# Reading a minibinder interface on a bacterial tRNA methyltransferase, mutation by mutation

## The surface under the binder

The binder covers a patch built mostly from loops: a greasy, exposed stretch of proline, cysteine, glycine, phenylalanine and leucine, flanked by a lysine on one side and by a polar loop with a glutamine and a threonine on the other. The target is the bacterial tRNA (cytidine(34)-2'-O)-methyltransferase. All structures and outcomes here are computed; nothing has been measured.

Target sequence: MHLVLFQPEIPQNVGTLMRFAACMGIPLDVIEPCGFLFTDKHLKRAGMDYIELAATNRFSSWKIFCEERKENRRVAVTSSASQNYIDFSFRPSDLLIMGQESTGFPSAILEDCHETVAIPMVSGRRSLNLAIAAAIVTTEALRQTGQLPEVSNGG

The binder is an 83-residue helical minibinder, and helices 3 and 4 do the work.

Starting design: MVSFTEEEIKRMDFRELMDAAEEILDSYEAAGLDEESADELERYYLSFYARLMEIRRGGPLSEEDEERVGRVFARFQEMVERV

In the starting model, binder Tyr45 and Tyr49 on helix 3 lie over target residues Pro33 to Leu37. Binder Arg56 hydrogen-bonds to target Gln7. On helix 4, binder Glu63 and Glu67 pair with target Lys63, binder Val69 and Phe73 touch target Pro33, and binder Gln77 reaches target Glu32 and Leu37. Each candidate below changes the working design, meaning the best one so far.

## Both helices over the Pro33 to Thr39 loop

If glutamate 67 to tyrosine and glutamine 77 to lysine are applied to the binder, binding is predicted to go down. Glu67 had a salt bridge with target Lys63, and Tyr67 hardly meets it. Lys77 gains a salt bridge with target Glu32 but gives up target Leu37 and sits near target Arg58, another positive charge. Lost charge pairing at 67 may be part of the cause, though the two mutations can't be separated. The starting design stays the working design.

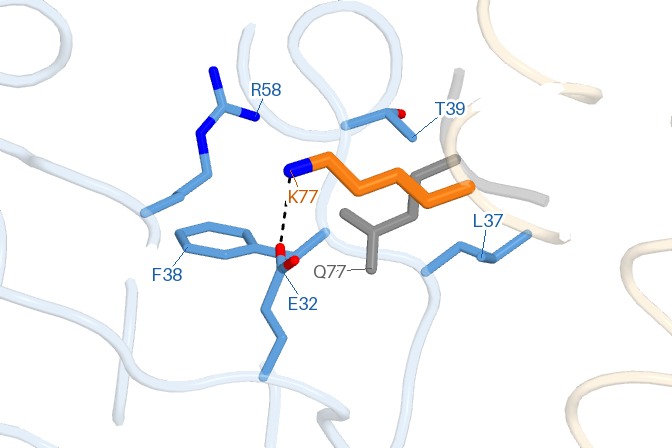
Glutamine 77 to lysine, with target residues Glu32, Leu37, Phe38, Thr39 and Arg58; the old side chain is gray, the new one orange and the target blue. In every panel, a dashed line is a polar contact in that particular model; the discussion ignores those that don't recur across predictions.

Carrying tyrosine 49 to tryptophan and methionine 53 to glutamine, the complex with the target is predicted to be more stable than the working design. Trp49 keeps Tyr49's packing on target Pro33, Cys34 and Gly35, and adds packing and a hydrogen bond at target Glu9. Met53 had only a faint contact with target Gln100, while Gln53 hydrogen-bonds to target Gln100 and Thr103. The larger aromatic and the new polar group probably both suit their surroundings. This holds even though Glu67 loses target Lys63 and Val69 loses target Pro33. Both mutations are carried forward.

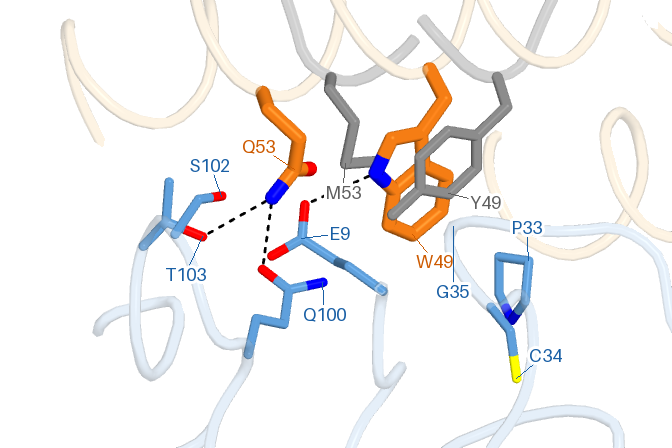
Tyrosine 49 to tryptophan and methionine 53 to glutamine, near target residues Glu9, Pro33, Cys34, Gly35, Gln100, Ser102 and Thr103.

Note: valine 69 to tryptophan with phenylalanine 76 to methionine is expected to leave the complex with the target about unchanged. Trp69 packs on target Gln7 and Pro33, where Val69 had only grazed Pro33. Met76 drops a faint touch on target Leu37. Elsewhere, binder Gln77 trades its contacts with target Phe38 for a hydrogen bond to target Glu32, and Gln53 loses target Thr103. Gains and losses may simply cancel. The working design stays as it was.

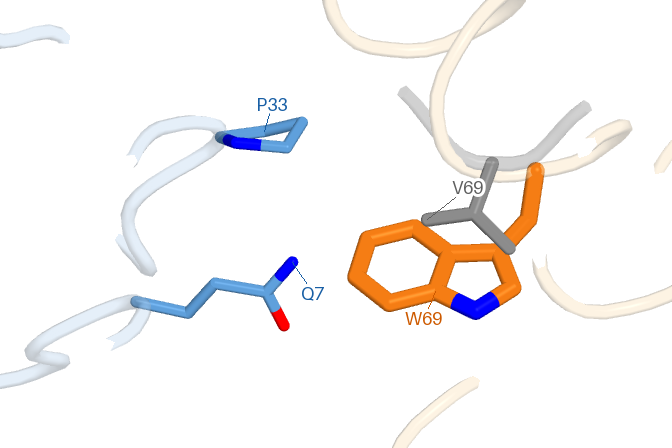
Valine 69 to tryptophan, beside target residues Gln7 and Pro33.

Note re aspartate 39 to glutamate and glutamine 77 to tryptophan: this pair is predicted to weaken affinity for the target by a large margin. Asp39 had a salt bridge with target Lys41, and Glu39 has no lasting contact. Gln77 had packed on target Leu37 and Phe38 and hydrogen-bonded to the Phe38 backbone; Trp77 packs on target Arg58 instead. Trp49 and Gln53 also lose their hydrogen bonds, although Glu67 and Val69 regain their contacts. Tryptophan is perhaps too bulky for glutamine's place. The working design is kept.

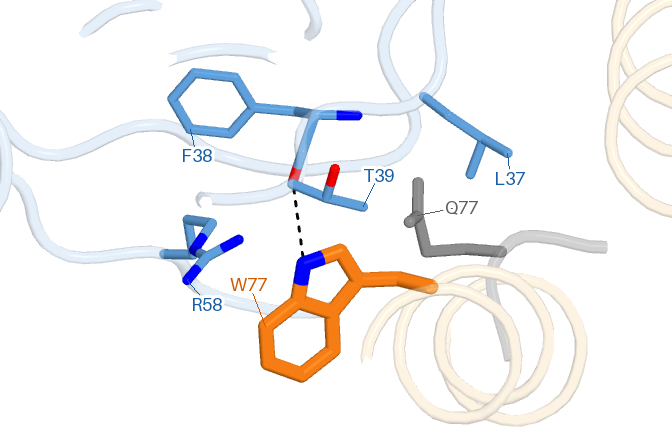
Glutamine 77 to tryptophan, with target residues Leu37, Phe38, Thr39 and Arg58.

In the presence of glutamate 42 to tyrosine and tyrosine 45 to alanine, predicted binding to the target appears severely diminished. The model no longer places the binder with confidence, so there are no new contacts to read. Before the change, Glu42 packed on target Leu37 and His42 and hydrogen-bonded to His42. Tyr45 packed on target Phe36 and Leu37, and its side chain hydrogen-bonded to the Cys34 backbone. Alanine is too small to do either job, which may account for much of the loss. The working design is unchanged.

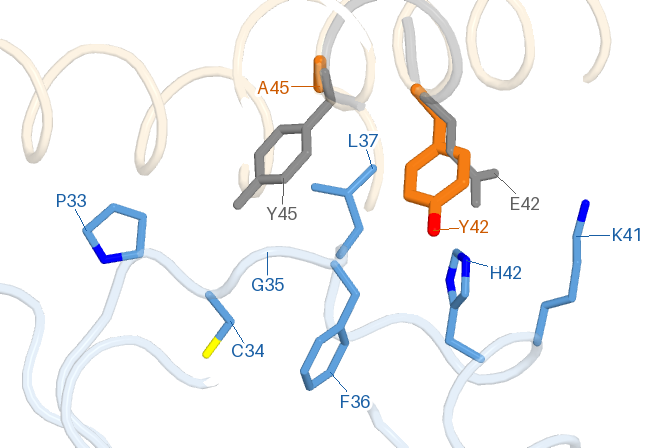
Glutamate 42 to tyrosine and tyrosine 45 to alanine, laid onto the earlier design's pose, with target residues Pro33 to Leu37, Lys41 and His42.

If glutamate 42 to valine and phenylalanine 73 to tryptophan are applied, binding is predicted to go down. Val42 only brushes target Leu37 and His42. Trp73 looks busy, with a hydrogen bond to target Glu32 and packing from Glu32 through Pro33 and Cys34 to Phe36 and Leu37, where Phe73 had met Pro33 alone. Valine's side chain can't hydrogen-bond to target His42, a plausible cost that the extra packing doesn't repay. The working design stands.

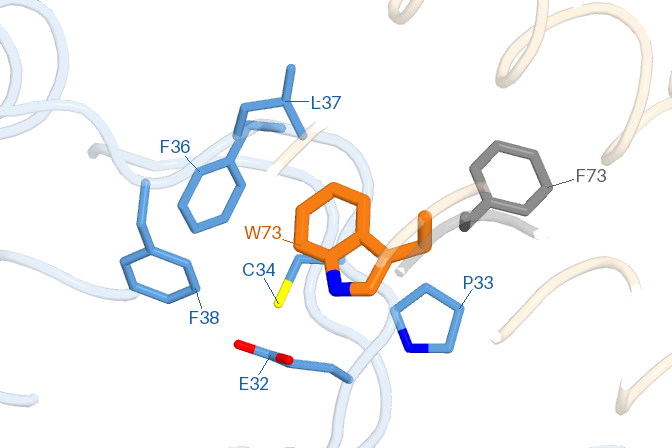
Phenylalanine 73 to tryptophan, near target residues Glu32, Pro33, Cys34, Phe36, Leu37 and Phe38.

## Gln7, Pro106 and the turn between the helices

Carrying arginine 56 to histidine and glutamate 66 to alanine, the complex with the target is predicted to be about as stable as the working design. Arg56 had hydrogen-bonded to target Gln7; His56 packs on target Pro106 instead. Glu66 had packed on Pro106, and Ala66 makes no steady contact. One contact with Pro106 thus replaces another, which may be why little changes overall. Neither mutation is carried forward.

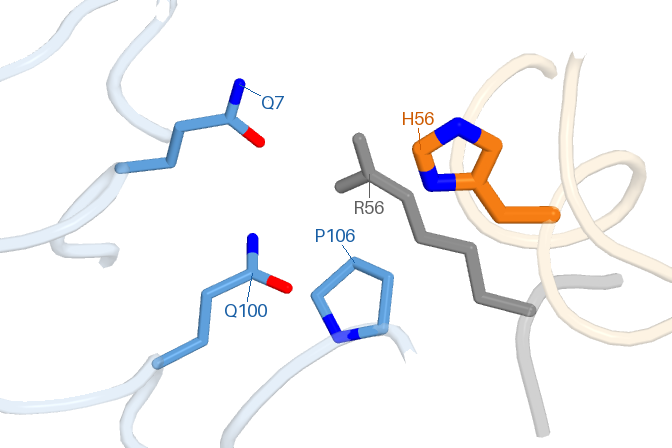
Arginine 56 to histidine, with target residues Gln7, Gln100 and Pro106.

Note: proline 60 to isoleucine with glutamate 67 to aspartate is expected to leave the complex with the target about unchanged. Ile60, in the loop between the helices, packs on target Ser107, which Pro60 scarcely reached. Asp67 packs on target Lys63, where Glu67 had only a weak touch. Position 67 stays negative beside a lysine, so a small effect is reasonable. The working design remains the same.

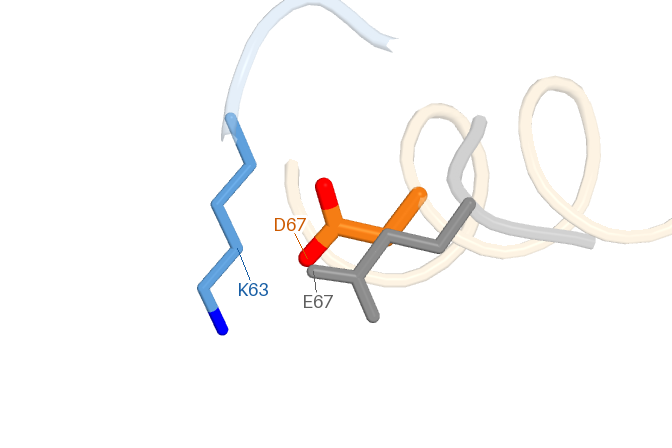
Glutamate 67 to aspartate, beside target residue Lys63.

## The middle of helix 3, over Cys34

Note re tyrosine 45 to lysine and tryptophan 49 to glutamine: together they are predicted to weaken affinity for the target drastically. Again the binder has no reliable placement. The change removes Tyr45 from target Phe36 and Leu37, and Trp49 from target Glu9, Pro33, Cys34 and Gly35. Losing two neighboring aromatics over a greasy loop is a likely cause, but the pair doesn't show which matters more. The working design is kept.

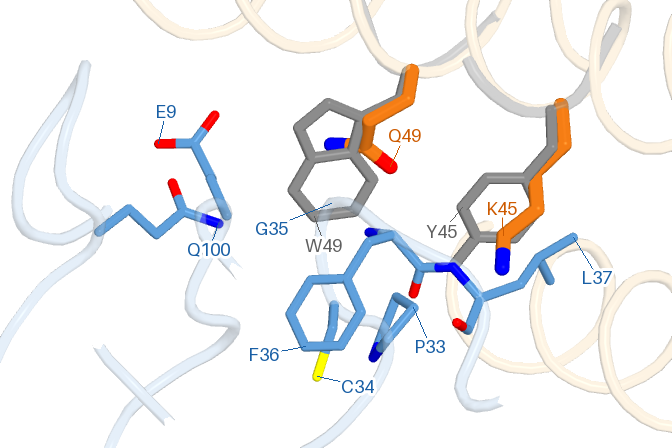
Tryptophan 49 to glutamine and tyrosine 45 to lysine, laid onto the earlier design's pose, with target residues Glu9, Pro33 to Leu37 and Gln100.

In the presence of glutamate 42 to tyrosine and tryptophan 49 to threonine, predicted binding to the target appears greatly diminished. The modelled pose is lost here too. Glu42 had served target Leu37 and His42, and Trp49 had covered the stretch from Pro33 to Gly35. Threonine is far too small to cover the same area, a likely contributor, though tyrosine 42 may also do harm. Neither mutation is kept.

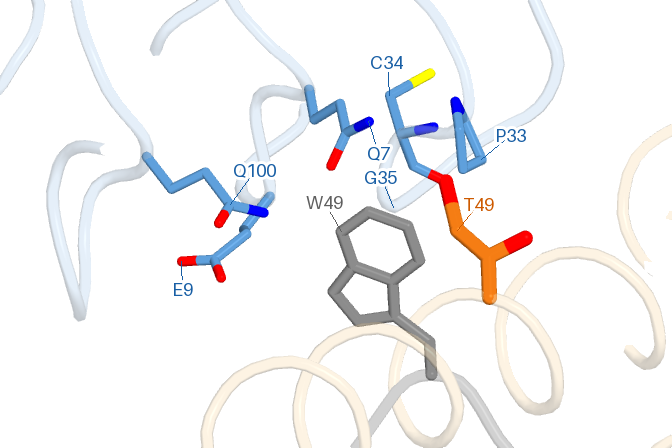
Tryptophan 49 to threonine, with target residues Gln7, Glu9, Pro33, Cys34, Gly35 and Gln100.

## Gln7 and Lys63, at the flanks

If arginine 56 to glutamine and glutamate 67 to aspartate are applied, binding is predicted to go up. Gln56 barely meets target Gln7, so the gain isn't obvious there. Asp67 forms a salt bridge with target Lys63, which Glu67 had only touched, and the opposite charges make that a sensible contributor. Trp49 also swaps its hydrogen bond to target Glu9 for bonds to the backbone of target Pro33 and Cys34. Aspartate 67 came with no clear change earlier, so the credit stays open. Both mutations join the working design.

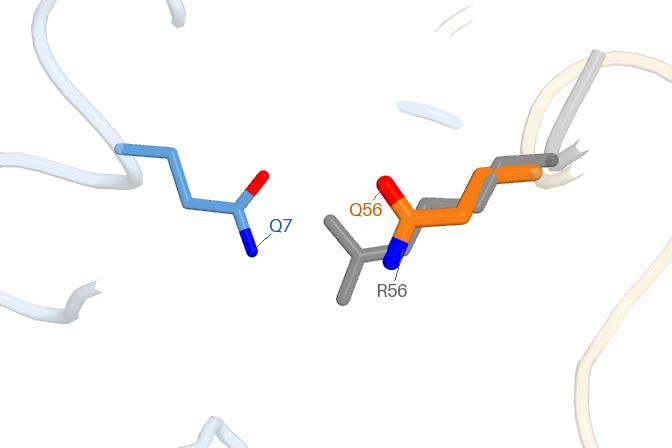
Arginine 56 to glutamine, with the old binder laid onto the new pose, near target residue Gln7.

Carrying glutamate 63 to glutamine and glutamate 66 to isoleucine, the complex with the target is predicted to be less stable than the working design. Glu63 had packed on target Lys63, and Gln63 scarcely does. Glu66's side chain had hydrogen-bonded to the Lys63 backbone; Ile66 just grazes target Ser61. Isoleucine's side chain can't form hydrogen bonds, which probably hurts. The working design is unchanged.

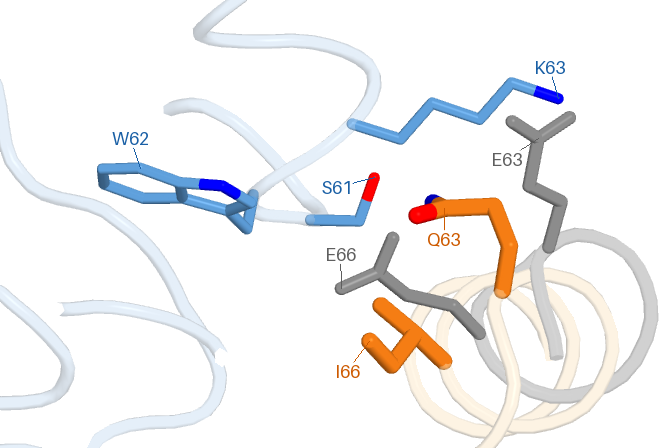
Glutamate 66 to isoleucine and glutamate 63 to glutamine, with target residues Ser61, Trp62 and Lys63.

## Helix 3 by Gln100 and Thr103, with its partners

Note: arginine 57 to lysine with phenylalanine 73 to tyrosine is expected to weaken the complex with the target. Arg57 had hydrogen-bonded to target Gln100, Thr103 and the Phe105 backbone, and packed on Thr103 and Pro106. Lys57 keeps none of this. Tyr73 gains packing on target Glu32, Cys34 and Leu37 and a hydrogen bond to the Phe36 backbone. The losses at 57 probably outweigh those gains. The working design stays.

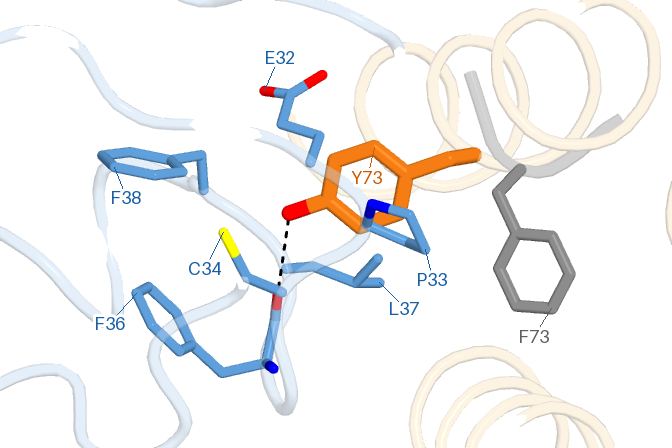
Phenylalanine 73 to tyrosine, near target residues Glu32, Pro33, Cys34, Phe36, Leu37 and Phe38.

Note re tryptophan 49 to tyrosine and glutamine 77 to glutamate: this pair is predicted to weaken affinity for the target severely. No trustworthy pose remains. Trp49 had packed on target Glu9 and Pro33 to Gly35, with backbone hydrogen bonds at Pro33 and Cys34, and Gln77 had held target Leu37 and Phe38. Tyrosine offers less aromatic surface than tryptophan, but the added charge at 77 could matter as much. The working design is kept.

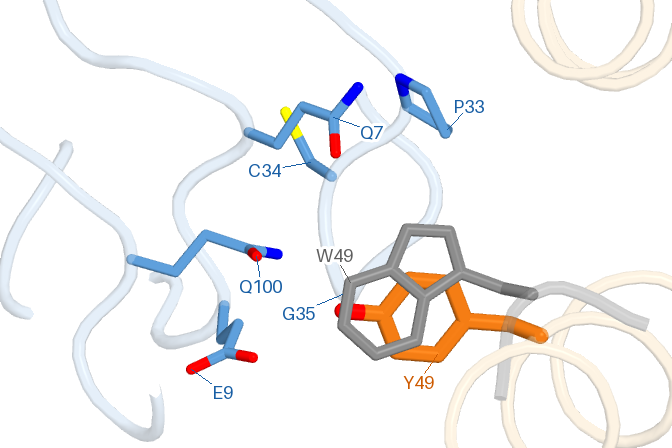
Tryptophan 49 to tyrosine, with target residues Gln7, Glu9, Pro33, Cys34, Gly35 and Gln100.

In the presence of glutamine 53 to glutamate and aspartate 67 to leucine, predicted binding to the target appears diminished. Glu53 still hydrogen-bonds to target Gln100 but now sits near target Glu9, a like charge. Leu67 loses the salt bridge with target Lys63 and packs on target Ile64 instead. Charge plausibly counts against both changes. Neither goes forward.

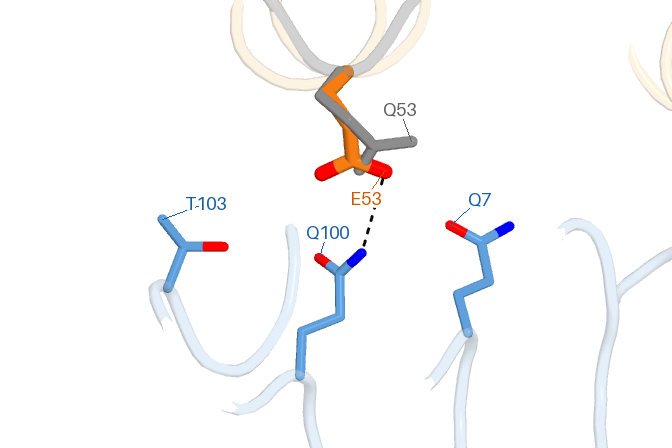
Glutamine 53 to glutamate, with target residues Gln7, Gln100 and Thr103.

If arginine 57 to histidine and glutamate 63 to alanine are applied, binding is predicted to go up. His57 keeps Arg57's hydrogen bonds to target Gln100 and Thr103 and its packing on Thr103 and Pro106. It adds packing on Phe105 while losing the bond to that residue's backbone. Ala63 still packs on target Lys63, and Gln56 now hydrogen-bonds to target Gln7. Histidine, both polar and aromatic, seems to suit this mixed corner, though alanine 63 may share the credit. Both mutations enter the working design.

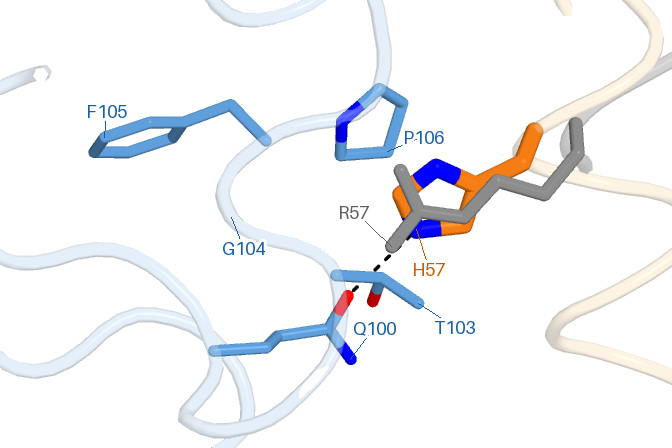
Arginine 57 to histidine, with target residues Gln100, Thr103, Gly104, Phe105 and Pro106.

Carrying tryptophan 49 to tyrosine and histidine 57 to arginine, the complex with the target is predicted to be far less stable than the working design. Tyr49 still packs on target Pro33, Cys34 and Gly35, but loses Glu9 and the backbone hydrogen bonds. Arg57 finds no steady contact this time. Gln56, Ala63 and Glu66 lose their target contacts as well. The smaller aromatic and the empty position 57 probably both contribute. The working design stays as it was.

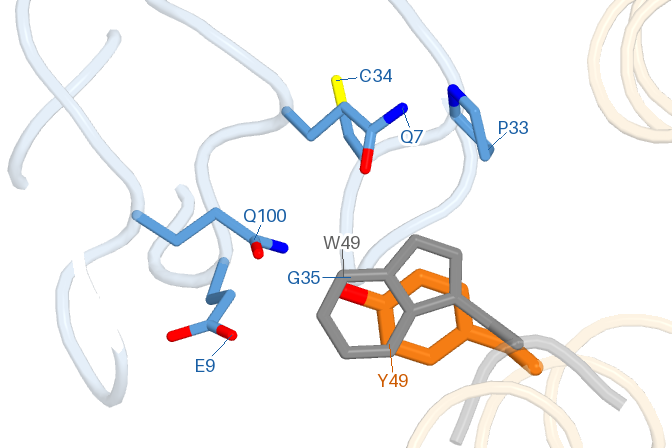
Tryptophan 49 to tyrosine, near target residues Gln7, Glu9, Pro33, Cys34, Gly35 and Gln100.

## What this target wants from a binder

The best design overall is therefore the one carrying Trp49, Gln53, Gln56, His57, Ala63 and Asp67, predicted to bind far better than the start.

Final design: MVSFTEEEIKRMDFRELMDAAEEILDSYEAAGLDEESADELERYYLSFWARLQEIQHGGPLSAEDEDRVGRVFARFQEMVERV

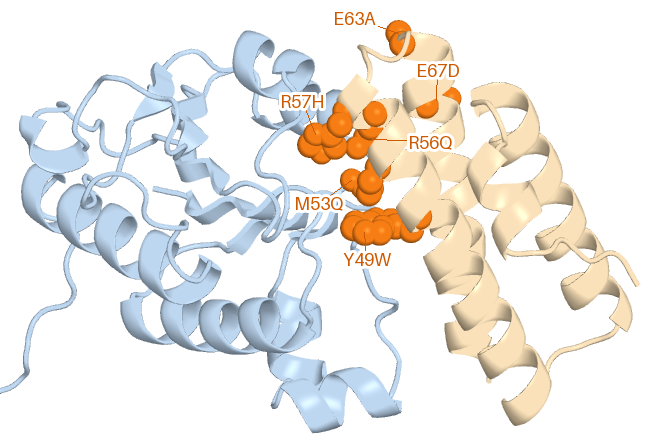
The whole final complex, with the target pale blue, the binder pale orange and the side chains that differ from the start as orange spheres.

The predictions favor a broad aromatic center on helix 3. Keep tyrosine at 45 and tryptophan at 49, over target Pro33 to Leu37; every candidate that replaces either one falls far behind, always alongside a second mutation. Keep glutamate at 42 for target His42, since neither tyrosine nor valine does well there.

Toward target Gln100 and Thr103, neutral glutamine at 53 and histidine at 57 look best, and lysine at 57 loses its hold. Position 56 is more forgiving.

On helix 4, an acid at 67 suits target Lys63 better than tyrosine or leucine appears to. Alanine is acceptable at 63. At 66, glutamate can hydrogen-bond to the target backbone, so a greasy isoleucine is a risk. Keep glutamine at 77, where lysine, tryptophan and glutamate all come with losses. Bigger or more polar aromatics at 73 add contacts without a predicted gain, a reminder that more contacts don't guarantee a better binder. Since every candidate paired two mutations, each of these preferences is a lead to test singly.